# Substitutions in a nanobody against ribosome hibernation promoting factor

The target was ribosome hibernation promoting factor from a Leptospiraceae bacterium.

Target sequence: MDISYHWHNVEQSDAIEDYTNKKIQKLADHFSSLMSAVVRFKVEKLDQFVELAIDADGHQFIASERDHDLYAAIDLAEEKLEKQIRRHKEKHLSKRHRPRNP

Starting nanobody, numbered sequentially like the target: QVQLQESGGGLVQAGGSLRLSCAASGRTSGSLVMAWFRQTPGKEREFVAAINLSNDITLYADSVKGRLTISRGNAKNTVSLQMNVLKPDDTAVYYCAATERRRGDEMDYWGQGTQVTVSS

This is the structural model for those sequences.
């Protein structure tokens, strides 16, 4: 799995990247394969921002969050992506079982 | 409901070191983020560093990276700011601040401030 990190106005941290890797791995468990992820971190005043973008199984999932604590922002972004992934899976299951006139 | 008490300020030569401490007393309802800000006369308070006491994750302003280190202190709800390789530009009143909020630039609690003066 390829994960690219971009840091703006905040010092790179191996601990934060390791934490984020674990979160992305948890999301990757929903897919047959995870193609790539791009993570962007930014600081503006007290707010710390993360953007998580995941390309998996032919689809792109993206979420952005902010918090005073970058780890909390990562948690919130992961929660947003989890919801998007679940909705995507429900849509695909619904298409398979949904009766429609051709 | 949270009171903050700073200590450790003073006069130091350029290139020297100083350690600030801040103790929080009173009741908290959850996780507490503690931070250091600084202010020089005629300028707005600027963010220096923060630590989330729930998980010890730290963050720093670009201007202080590699020289200033925020950490949890030895006592409960205590943080410190280790200041190394001090420059005259680091001269300021240093404020301890804290919040239970999750977003925004606002701190709920402020200390009285402690003066740090770096001579050339």
């Amino acid at each position: 799995m390829d994960i690219s990190y971009h840091w703006h106005n905040v010092e790179q941290s191996d601990a934060i990247e390791d934490y984020t890797n674990k979160k992305i791995q948890k999301l990757a468990d929903h897919f047959s394969s995870l193609m790539s992820a791009v993570v962007r971190f930014k600081v503006e005043k007290l707010d710390q921002f993360v953007e998580l973008a995941i390309d998996a199984d032919g689809h792109q999932f993206i979420a952005s969050e902010r918090d005073h604590d970058l780890y909390a922002a990562i948690d919130l972004a992961e929660e947003k992506l989890e919801k998007q992934i679940r909705r995507h899976k429900e849509k695909h299951l619904s298409k398979r079982h949904r009766p429609r006139n051709p | 409901q949270v009171q903050l008490q700073e200590s450790g300020g003073g006069l130091v030569q350029a290139g020297g070191s100083l350690r600030l401490s801040c103790a929080a007393s009173g009741r908290t309802s959850g996780s507490l983020v503690m931070a250091w800000f600084r202010q020089t006369p005629g300028k707005e308070r600027e963010f220096v560093a923060a630590i989330n006491l729930s998980n010890d994750i730290t963050l720093y302003a670009d201007s202080v990276k590699g020289r200033l280190t925020i950490s949890r202190g030895n006592a409960k709800n205590t943080v410190s700011l280790q200041m190394n390789v001090l420059k005259p530009d680091d001269t300021a009143v240093y404020y301890c601040a804290a919040t239970e909020r999750r977003r925004g630039d606002e701190m709920d609690y402020w200390g009285q401030g402690t003066q740090v003066t770096v001579s050339s």

All structures and binding effects here were predicted rather than measured, and they could be mistaken.

## Candidate 1: G104Y

G104Y put a large aromatic side chain into the nanobody's CDR3 loop. The starting design had no reliably modelled position on the target, so the glycine had no known partners. The sequence containing G104Y was predicted to bind more loosely. Its position was also uncertain, leaving no contacts to explain the loss, and the starting design was kept.

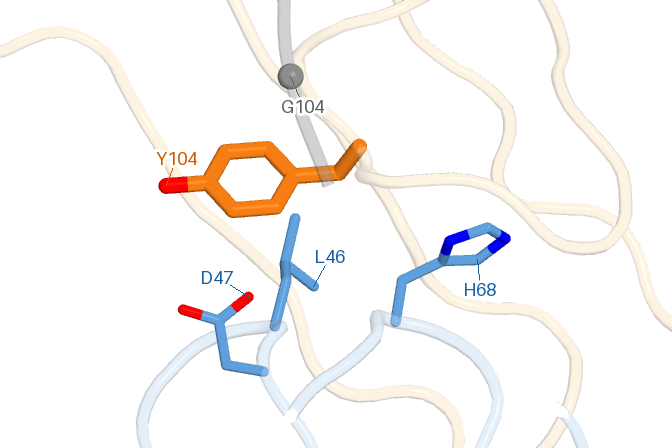
G104Y near target L46, D47 and H68, with the old binder laid onto the new pose, the old side chain in gray, the new one in orange and target residues in blue. Only one of the repeated predictions is pictured each time, with dashes for its possible hydrogen bonds; a bond that most other predictions lack is treated as absent in the text.

## Candidate 2: L59M/G104T

L59M made a CDR2 side chain more flexible, while G104T added a branched one to CDR3. Neither original residue had established contacts. Predicted binding weakened relative to the starting design. The variant could not be placed reliably either, and both substitutions were dropped.

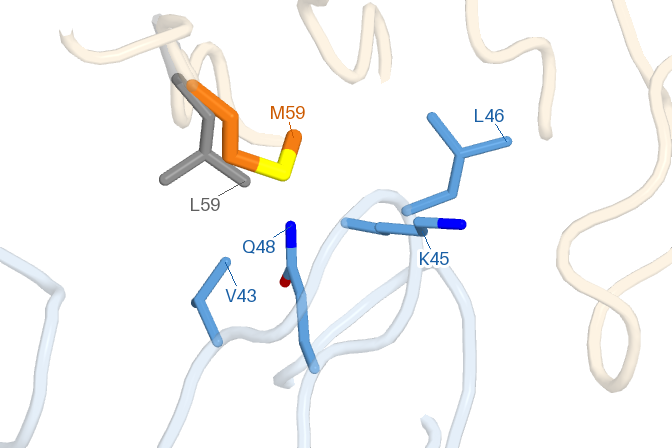
L59M near target V43, K45, L46 and Q48, with the old binder laid onto the new pose.

## Candidate 3: R102E/G104S

R102E/G104S reversed a charge and added a small polar side chain in CDR3, where the original partners were unknown. Following these substitutions, predicted binding was reduced. No dependable binding arrangement emerged to show why, and neither was kept.

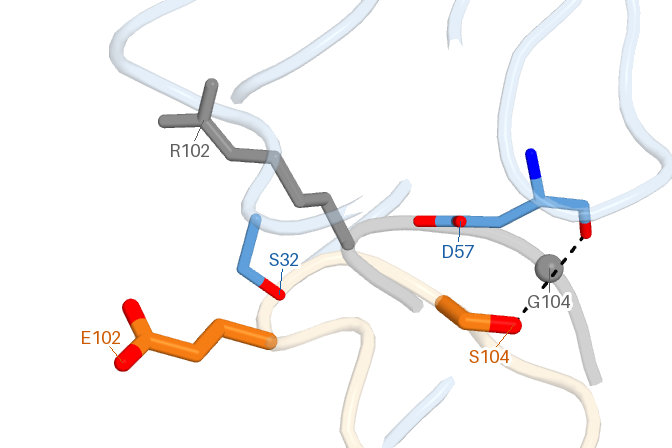
R102E/G104S with target S32 and D57, the old binder laid onto the new pose.

## Candidate 4: N52Q/R102Y

N52Q lengthened an amide side chain in CDR2, and R102Y exchanged a CDR3 charge for an aromatic ring. Neither old residue had a defined partner. The sequence containing this pair was expected to bind more loosely. The interface remained unresolved, and the pair was discarded.

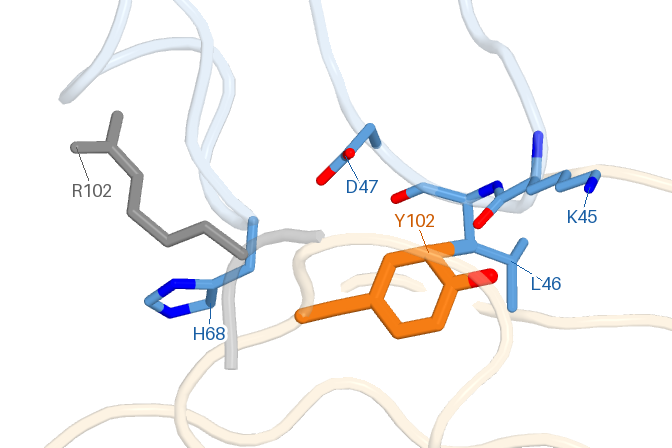
R102Y near target K45, L46, D47 and H68, with the old binder laid onto the new pose.

## Candidate 5: I57V/R101K/G104L

This candidate shortened I57 in CDR2, exchanged one basic residue for another at CDR3 position 101, and replaced G104 with leucine. The old contacts were again unknown. Computed binding was weaker than that of the starting design. With no trustworthy placement, the cause stayed open, and the starting design remained the best so far.

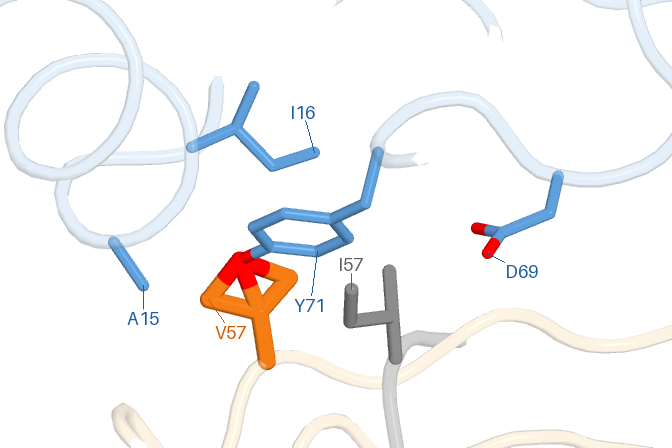
I57V near target A15, I16, D69 and Y71.

## Candidate 6: S54G/D105N

S54G removed a CDR2 side chain, and D105N neutralized a CDR3 charge. Neither original residue had assignable contacts. Following S54G/D105N, predicted binding was greatly enhanced, and this became the best design so far.

The nanobody now took up a well-defined position. Its N105 lay against target K45 and L46 and hydrogen-bonded to the L46 backbone, while its G54 made no consistent contact. A neutral amide may have suited this target loop, which also carries acidic residues, and glycine may have let CDR2 bend more freely. The two contributions could not be separated.

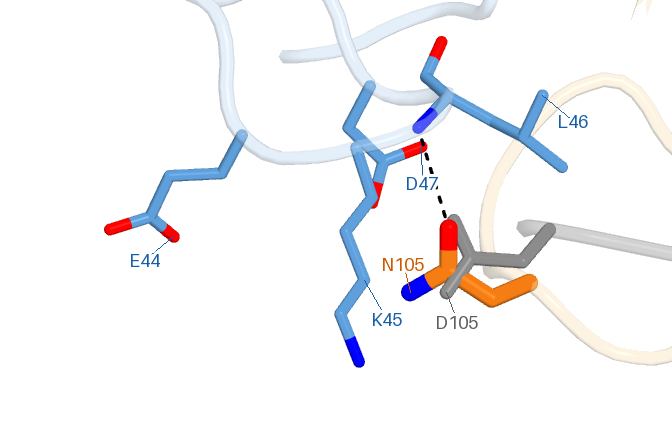
D105N near target E44, K45, L46 and D47.

## Candidate 7: N55D

N55D introduced a negative charge in CDR2, where the asparagine had only grazed target H68 and D69. The sequence containing N55D was predicted to bind much more loosely, and it was set aside. The defined binding position was lost. With the rest of CDR2 as it stood, repulsion from target D69 may have gone uncompensated.

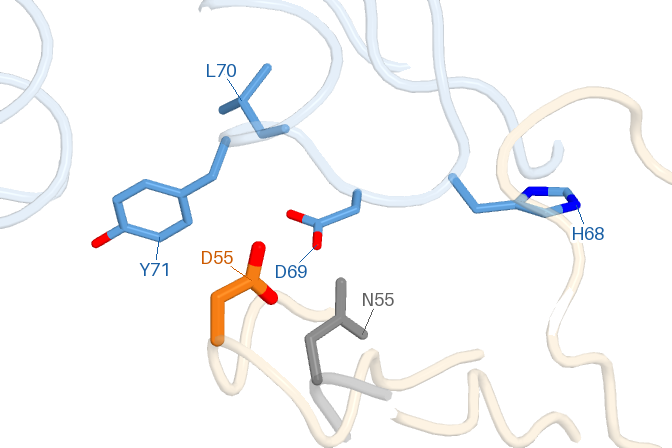
N55D near target H68, D69, L70 and Y71.

## Candidate 8: G54S/R103E/N105D

This candidate restored the starting residues at positions 54 and 105 and reversed the charge at CDR3 position 103. Binder G54 had no regular partner, and N105 had contacted target K45 and L46. Binder R103 had formed a salt bridge with target E65 and had rested on target R66, bonding to its backbone despite their like charges. Predicted binding weakened relative to the best design so far, which was retained.

Binder E103 now formed a salt bridge with target R66, and D105 formed one with target K45, while S54 remained unengaged. The E65 pairing and the hydrogen bonds to the R66 and L46 backbones were gone. The new charge pairs probably did not repay those losses, since exposed salt bridges compete with water.

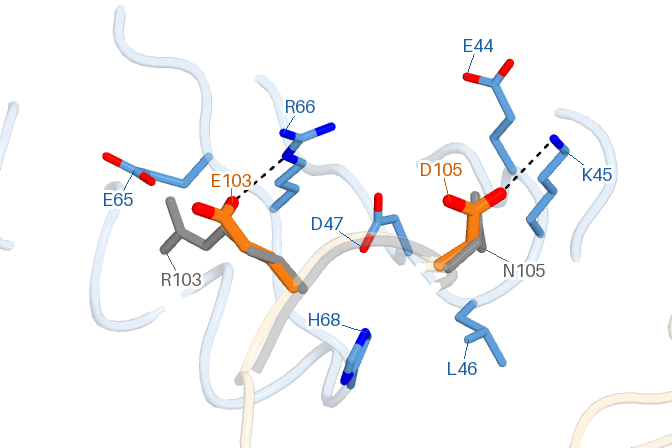
R103E/N105D near target E44, K45, L46, D47, E65, R66 and H68.

## Candidate 9: V33I/I57V/R102E

V33I enlarged a CDR1 residue that had sat against target L46 and H68, and I57V shortened one that had brushed target Q48. R102E replaced an arginine that had lain against target D67, formed a salt bridge with it, and shared a backbone hydrogen bond with target H68. Following these substitutions, predicted binding was sharply reduced, and none was kept. The variant had no reliable placement. Putting glutamate opposite target D67 was a plausible cause, although the hydrophobic changes could have contributed.

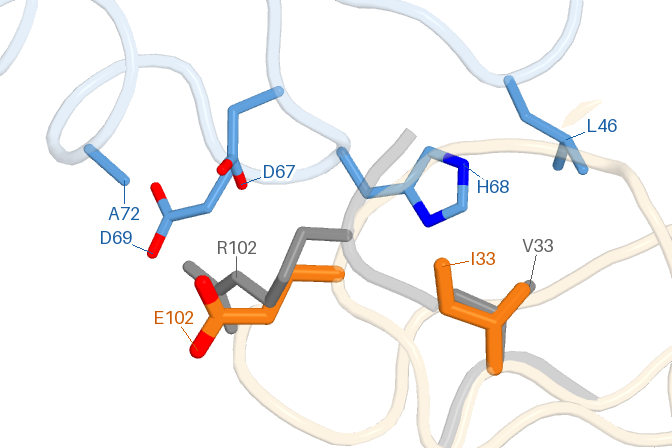
R102E/V33I near target L46, D67, H68, D69 and A72, with the variant laid onto the earlier design's pose.

## Candidate 10: R102W/R103S/G104S

These substitutions rewrote the middle of CDR3. Binder R102 and R103 had paired with target D67 and E65, respectively, and the G104 backbone had hydrogen-bonded to target D47 and H68. The sequence containing them was expected to bind far more loosely and was not carried forward. Its position became uncertain. Neither tryptophan nor serine could replace the salt bridges, and a side chain at 104 may have disturbed the loop's shape.

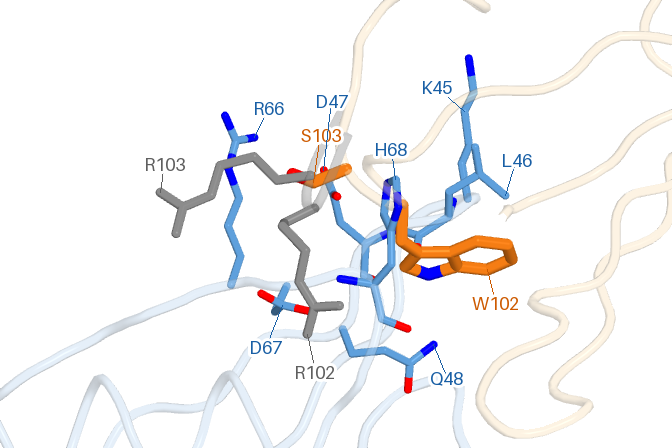
R102W/R103S near target K45, L46, D47, Q48, R66, D67 and H68, with the variant laid onto the earlier design's pose.

## Candidate 11: N55F/T99I/R101Y

This candidate added hydrophobic bulk to CDR2 and CDR3. Binder N55 had lightly touched target H68 and D69, T99 had skimmed H68, and R101 had hydrogen-bonded to H68 through its own backbone. Computed binding was far weaker than that of the best design so far, which stayed in place. No clear interface survived. The substitutions may together have crowded the region around target H68.

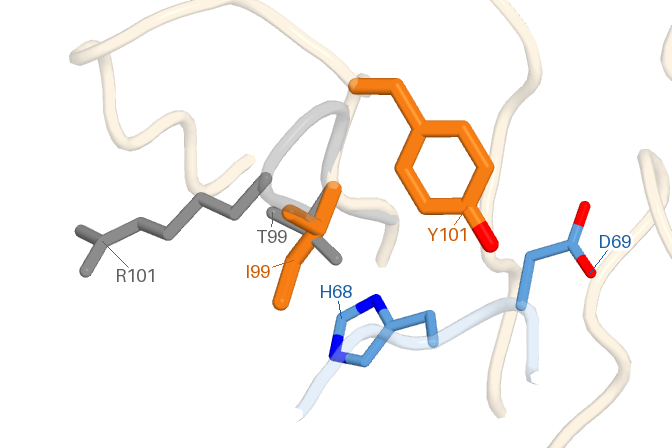
R101Y/T99I near target H68 and D69, with the variant laid onto the earlier design's pose.

## Candidate 12: L59F

L59F enlarged a CDR2 residue that had rested against target K45 and L46. Following L59F, predicted binding was greatly reduced, so leucine was retained.

The phenylalanine contacted target L46, Q48 and H68. Binder F47 gained contact with target K45 and binder M107 with target L46, but binder V33 lost target H68. The rigid ring may have shifted the interface into a poorer fit, although the contacts alone did not explain so large a loss.

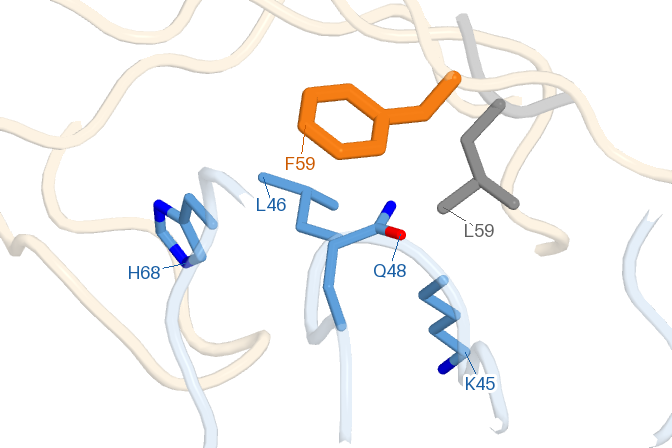
L59F near target K45, L46, Q48 and H68.

## Candidate 13: N52Y/N55D/E106D

N52Y and N55D altered CDR2, where N52 had hydrogen-bonded to the backbone of target H68 and N55 had grazed target H68 and D69. E106D shortened a CDR3 residue with no lasting contact. The sequence containing these substitutions was predicted to bind more tightly and became the best design so far.

Binder Y52 lay against target L46, Q48 and H68 and hydrogen-bonded to the L46 backbone. Binder D55, although close to the like charge of target D69, bonded to target Q48 and the L70 backbone and rested on target Y71. D106 remained unengaged. Binder I57 gained target V10 and Q48, while L59 moved from target K45 and L46 to V43.

Because N55D alone had been strongly unfavorable, its effect evidently depended on context. Tyrosine, offering both a broad ring and a hydroxyl, may have repositioned CDR2 so that the aspartate found partners, but no variant isolated that effect.

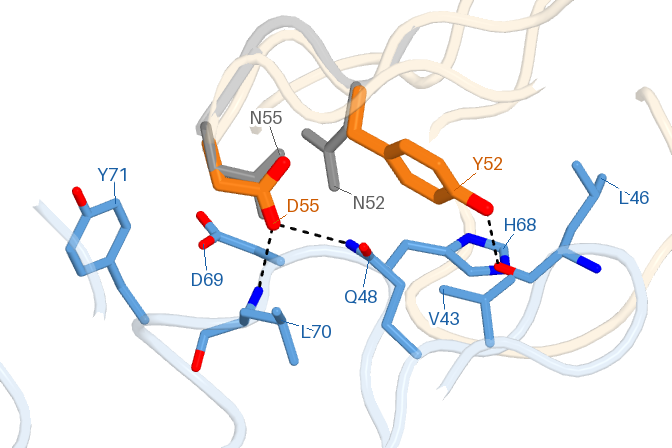
N55D/N52Y near target V43, L46, Q48, H68, D69, L70 and Y71, with the old binder laid onto the new pose.

## Candidate 14: S31L

S31L placed a hydrophobic side chain in CDR1, where serine had made no consistent contact. Predicted binding improved relative to the best design so far, and the substitution was carried forward.

L31 did not steadily touch the target either. However, binder L32 now met target H68, and binder F47 and L59 met target L46, while I57 lost target Q48. The benefit was probably indirect, perhaps through a small adjustment of CDR1.

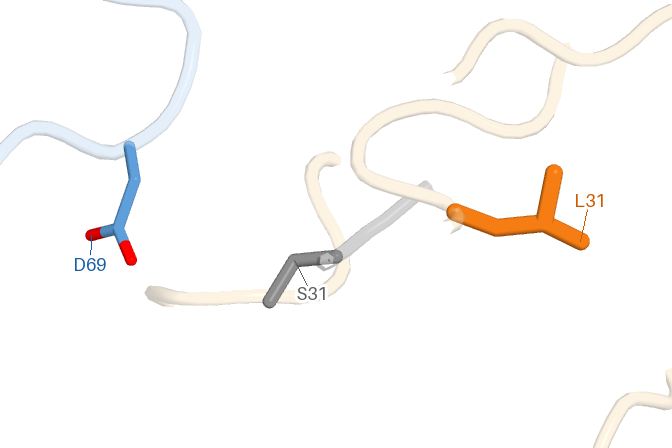
S31L shown with target D69.

## Candidate 15: Y52N/N105D

Y52N/N105D restored two starting residues. Binder Y52 had covered target L46, Q48 and H68, N105 had rested on target K45, and both had hydrogen-bonded to the target L46 backbone. Following these reversions, predicted binding was greatly reduced, and both were rejected.

Binder N52 bonded to the target H68 backbone and touched target D69, while D105 formed a salt bridge with target K45. Binder I57 regained target Q48, but D55 lost its bond to that residue and L32 lost target H68. Losing the aromatic packing and the bonds to the L46 backbone probably outweighed the new salt bridge.

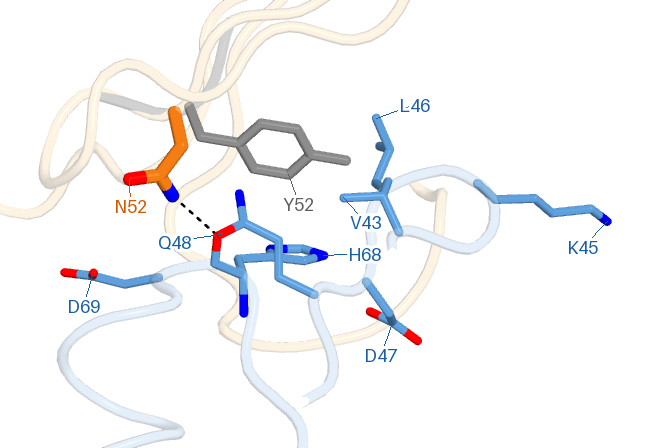
Y52N near target V43, K45, L46, D47, Q48, H68 and D69.

## Candidate 16: L32K/Y52L/R102F

This candidate changed a residue in each CDR. Binder L32 and Y52 had both lain against target H68, with Y52 also engaging target L46 and Q48, and R102 had paired with target D67. The sequence containing these substitutions was expected to bind much more loosely and was discarded. It could not be positioned reliably. The loss of the tyrosine, the loss of the salt bridge and a new charge beside target H68 could each have contributed.

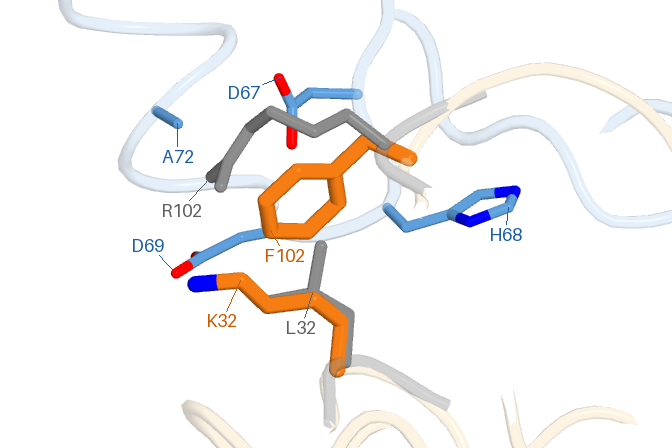
R102F/L32K near target D67, H68, D69 and A72, with the variant laid onto the earlier design's pose.

## Candidate 17: R101W/R102T

R101W/R102T removed adjacent positive charges from CDR3. Both arginines had bonded to target H68 through their backbones, and R102 had also formed a salt bridge with target D67. Computed binding weakened greatly relative to the best design so far, which was kept. The interface was no longer defined. The neutral replacements probably suited this acidic stretch of the target poorly and may have distorted the binder's backbone.

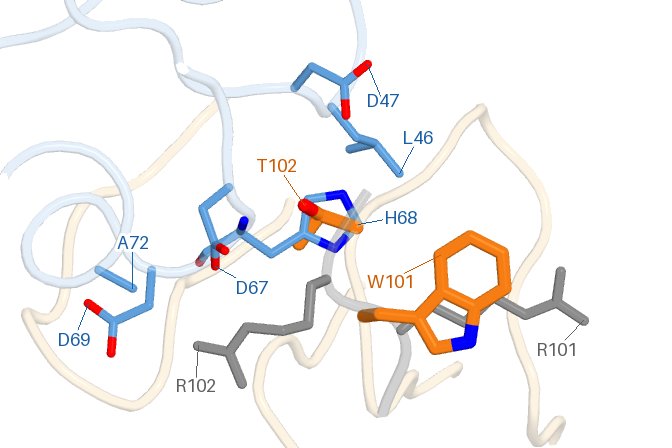
R101W/R102T near target L46, D47, D67, H68, D69 and A72, with the variant laid onto the earlier design's pose.

## Candidate 18: R101D/R103K/G104R

These substitutions redistributed charge along CDR3. Binder R101 had bonded to target H68, R103 had engaged target E65 and R66, and G104 had bonded to target D47 and H68. Following the change, predicted binding was sharply reduced, and the candidate was dropped. No dependable placement remained. Aspartate may have been repelled by nearby target acids, and arginine may not have fitted where glycine had approached so closely.

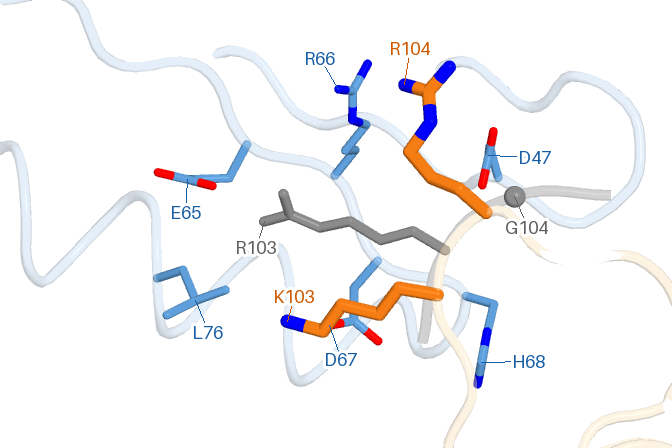
R103K/G104R near target D47, E65, R66, D67, H68 and L76.

## Candidate 19: L59A/R102K/G104R

L59A trimmed a CDR2 side chain that had contacted target V43 and L46. R102K kept the charge facing target D67, and G104R replaced the glycine bonded to target D47 and H68. The sequence containing these substitutions was predicted to bind far more loosely and was not adopted. Its position was uncertain. Lost hydrophobic packing or crowding at 104 could explain this, so the effect of lysine itself remained unknown.

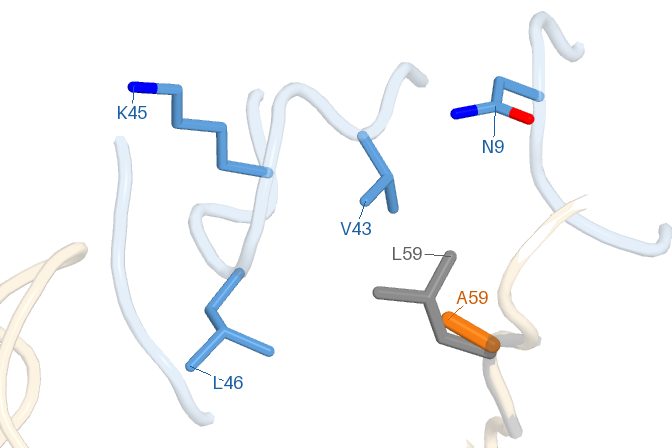
L59A near target N9, V43, K45 and L46, with the variant laid onto the earlier design's pose.

## The resulting design

The best design overall was candidate 14, which carried S31L/N52Y/S54G/N55D/D105N/E106D. It had a well-defined modelled interface and was predicted to bind far better than the starting nanobody.

Final sequence: QVQLQESGGGLVQAGGSLRLSCAASGRTSGLLVMAWFRQTPGKEREFVAAIYLGDDITLYADSVKGRLTISRGNAKNTVSLQMNVLKPDDTAVYYCAATERRRGNDMDYWGQGTQVTVSS

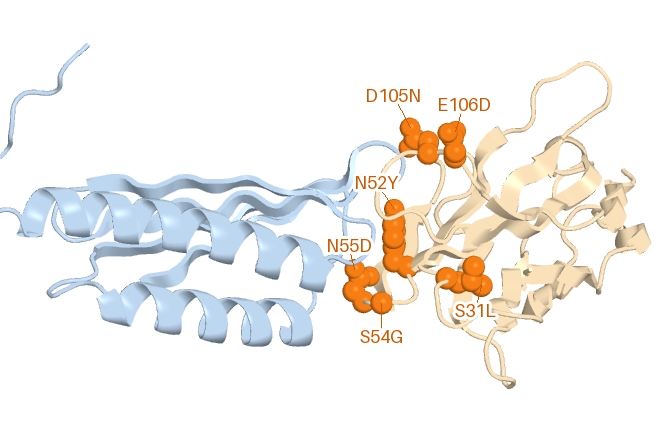
The whole final complex, with the target in pale blue, the binder in pale orange and the side chains that differ from the start as orange spheres.

## What the predictions favored

The modelled interface centered on target L46 and H68. The predictions favored hydrophobic binder residues around them: L32 and V33 against H68, framework F47 and L59 against L46, and Y52 bridging both. Binder I57 extended this packing to target V10, I16 and L70. Leucine at 31 appeared to help indirectly.

In CDR3, the predictions favored arginines at 102 and 103 opposite target D67 and E65, with backbone hydrogen bonds to the target from R101, R102 and G104. Designs with neutral N105, bonded to the target L46 backbone, fared better than those with aspartate paired to target K45. Most of these preferences came from combined substitutions, so individual contributions remained uncertain.

The predictions argued against adding a side chain at binder position 104, replacing the CDR3 arginines, or enlarging L59 to phenylalanine. Aspartate at 55, close to target D69, was favored only in designs that also carried Y52, where it could hydrogen-bond to target Q48 and the L70 backbone.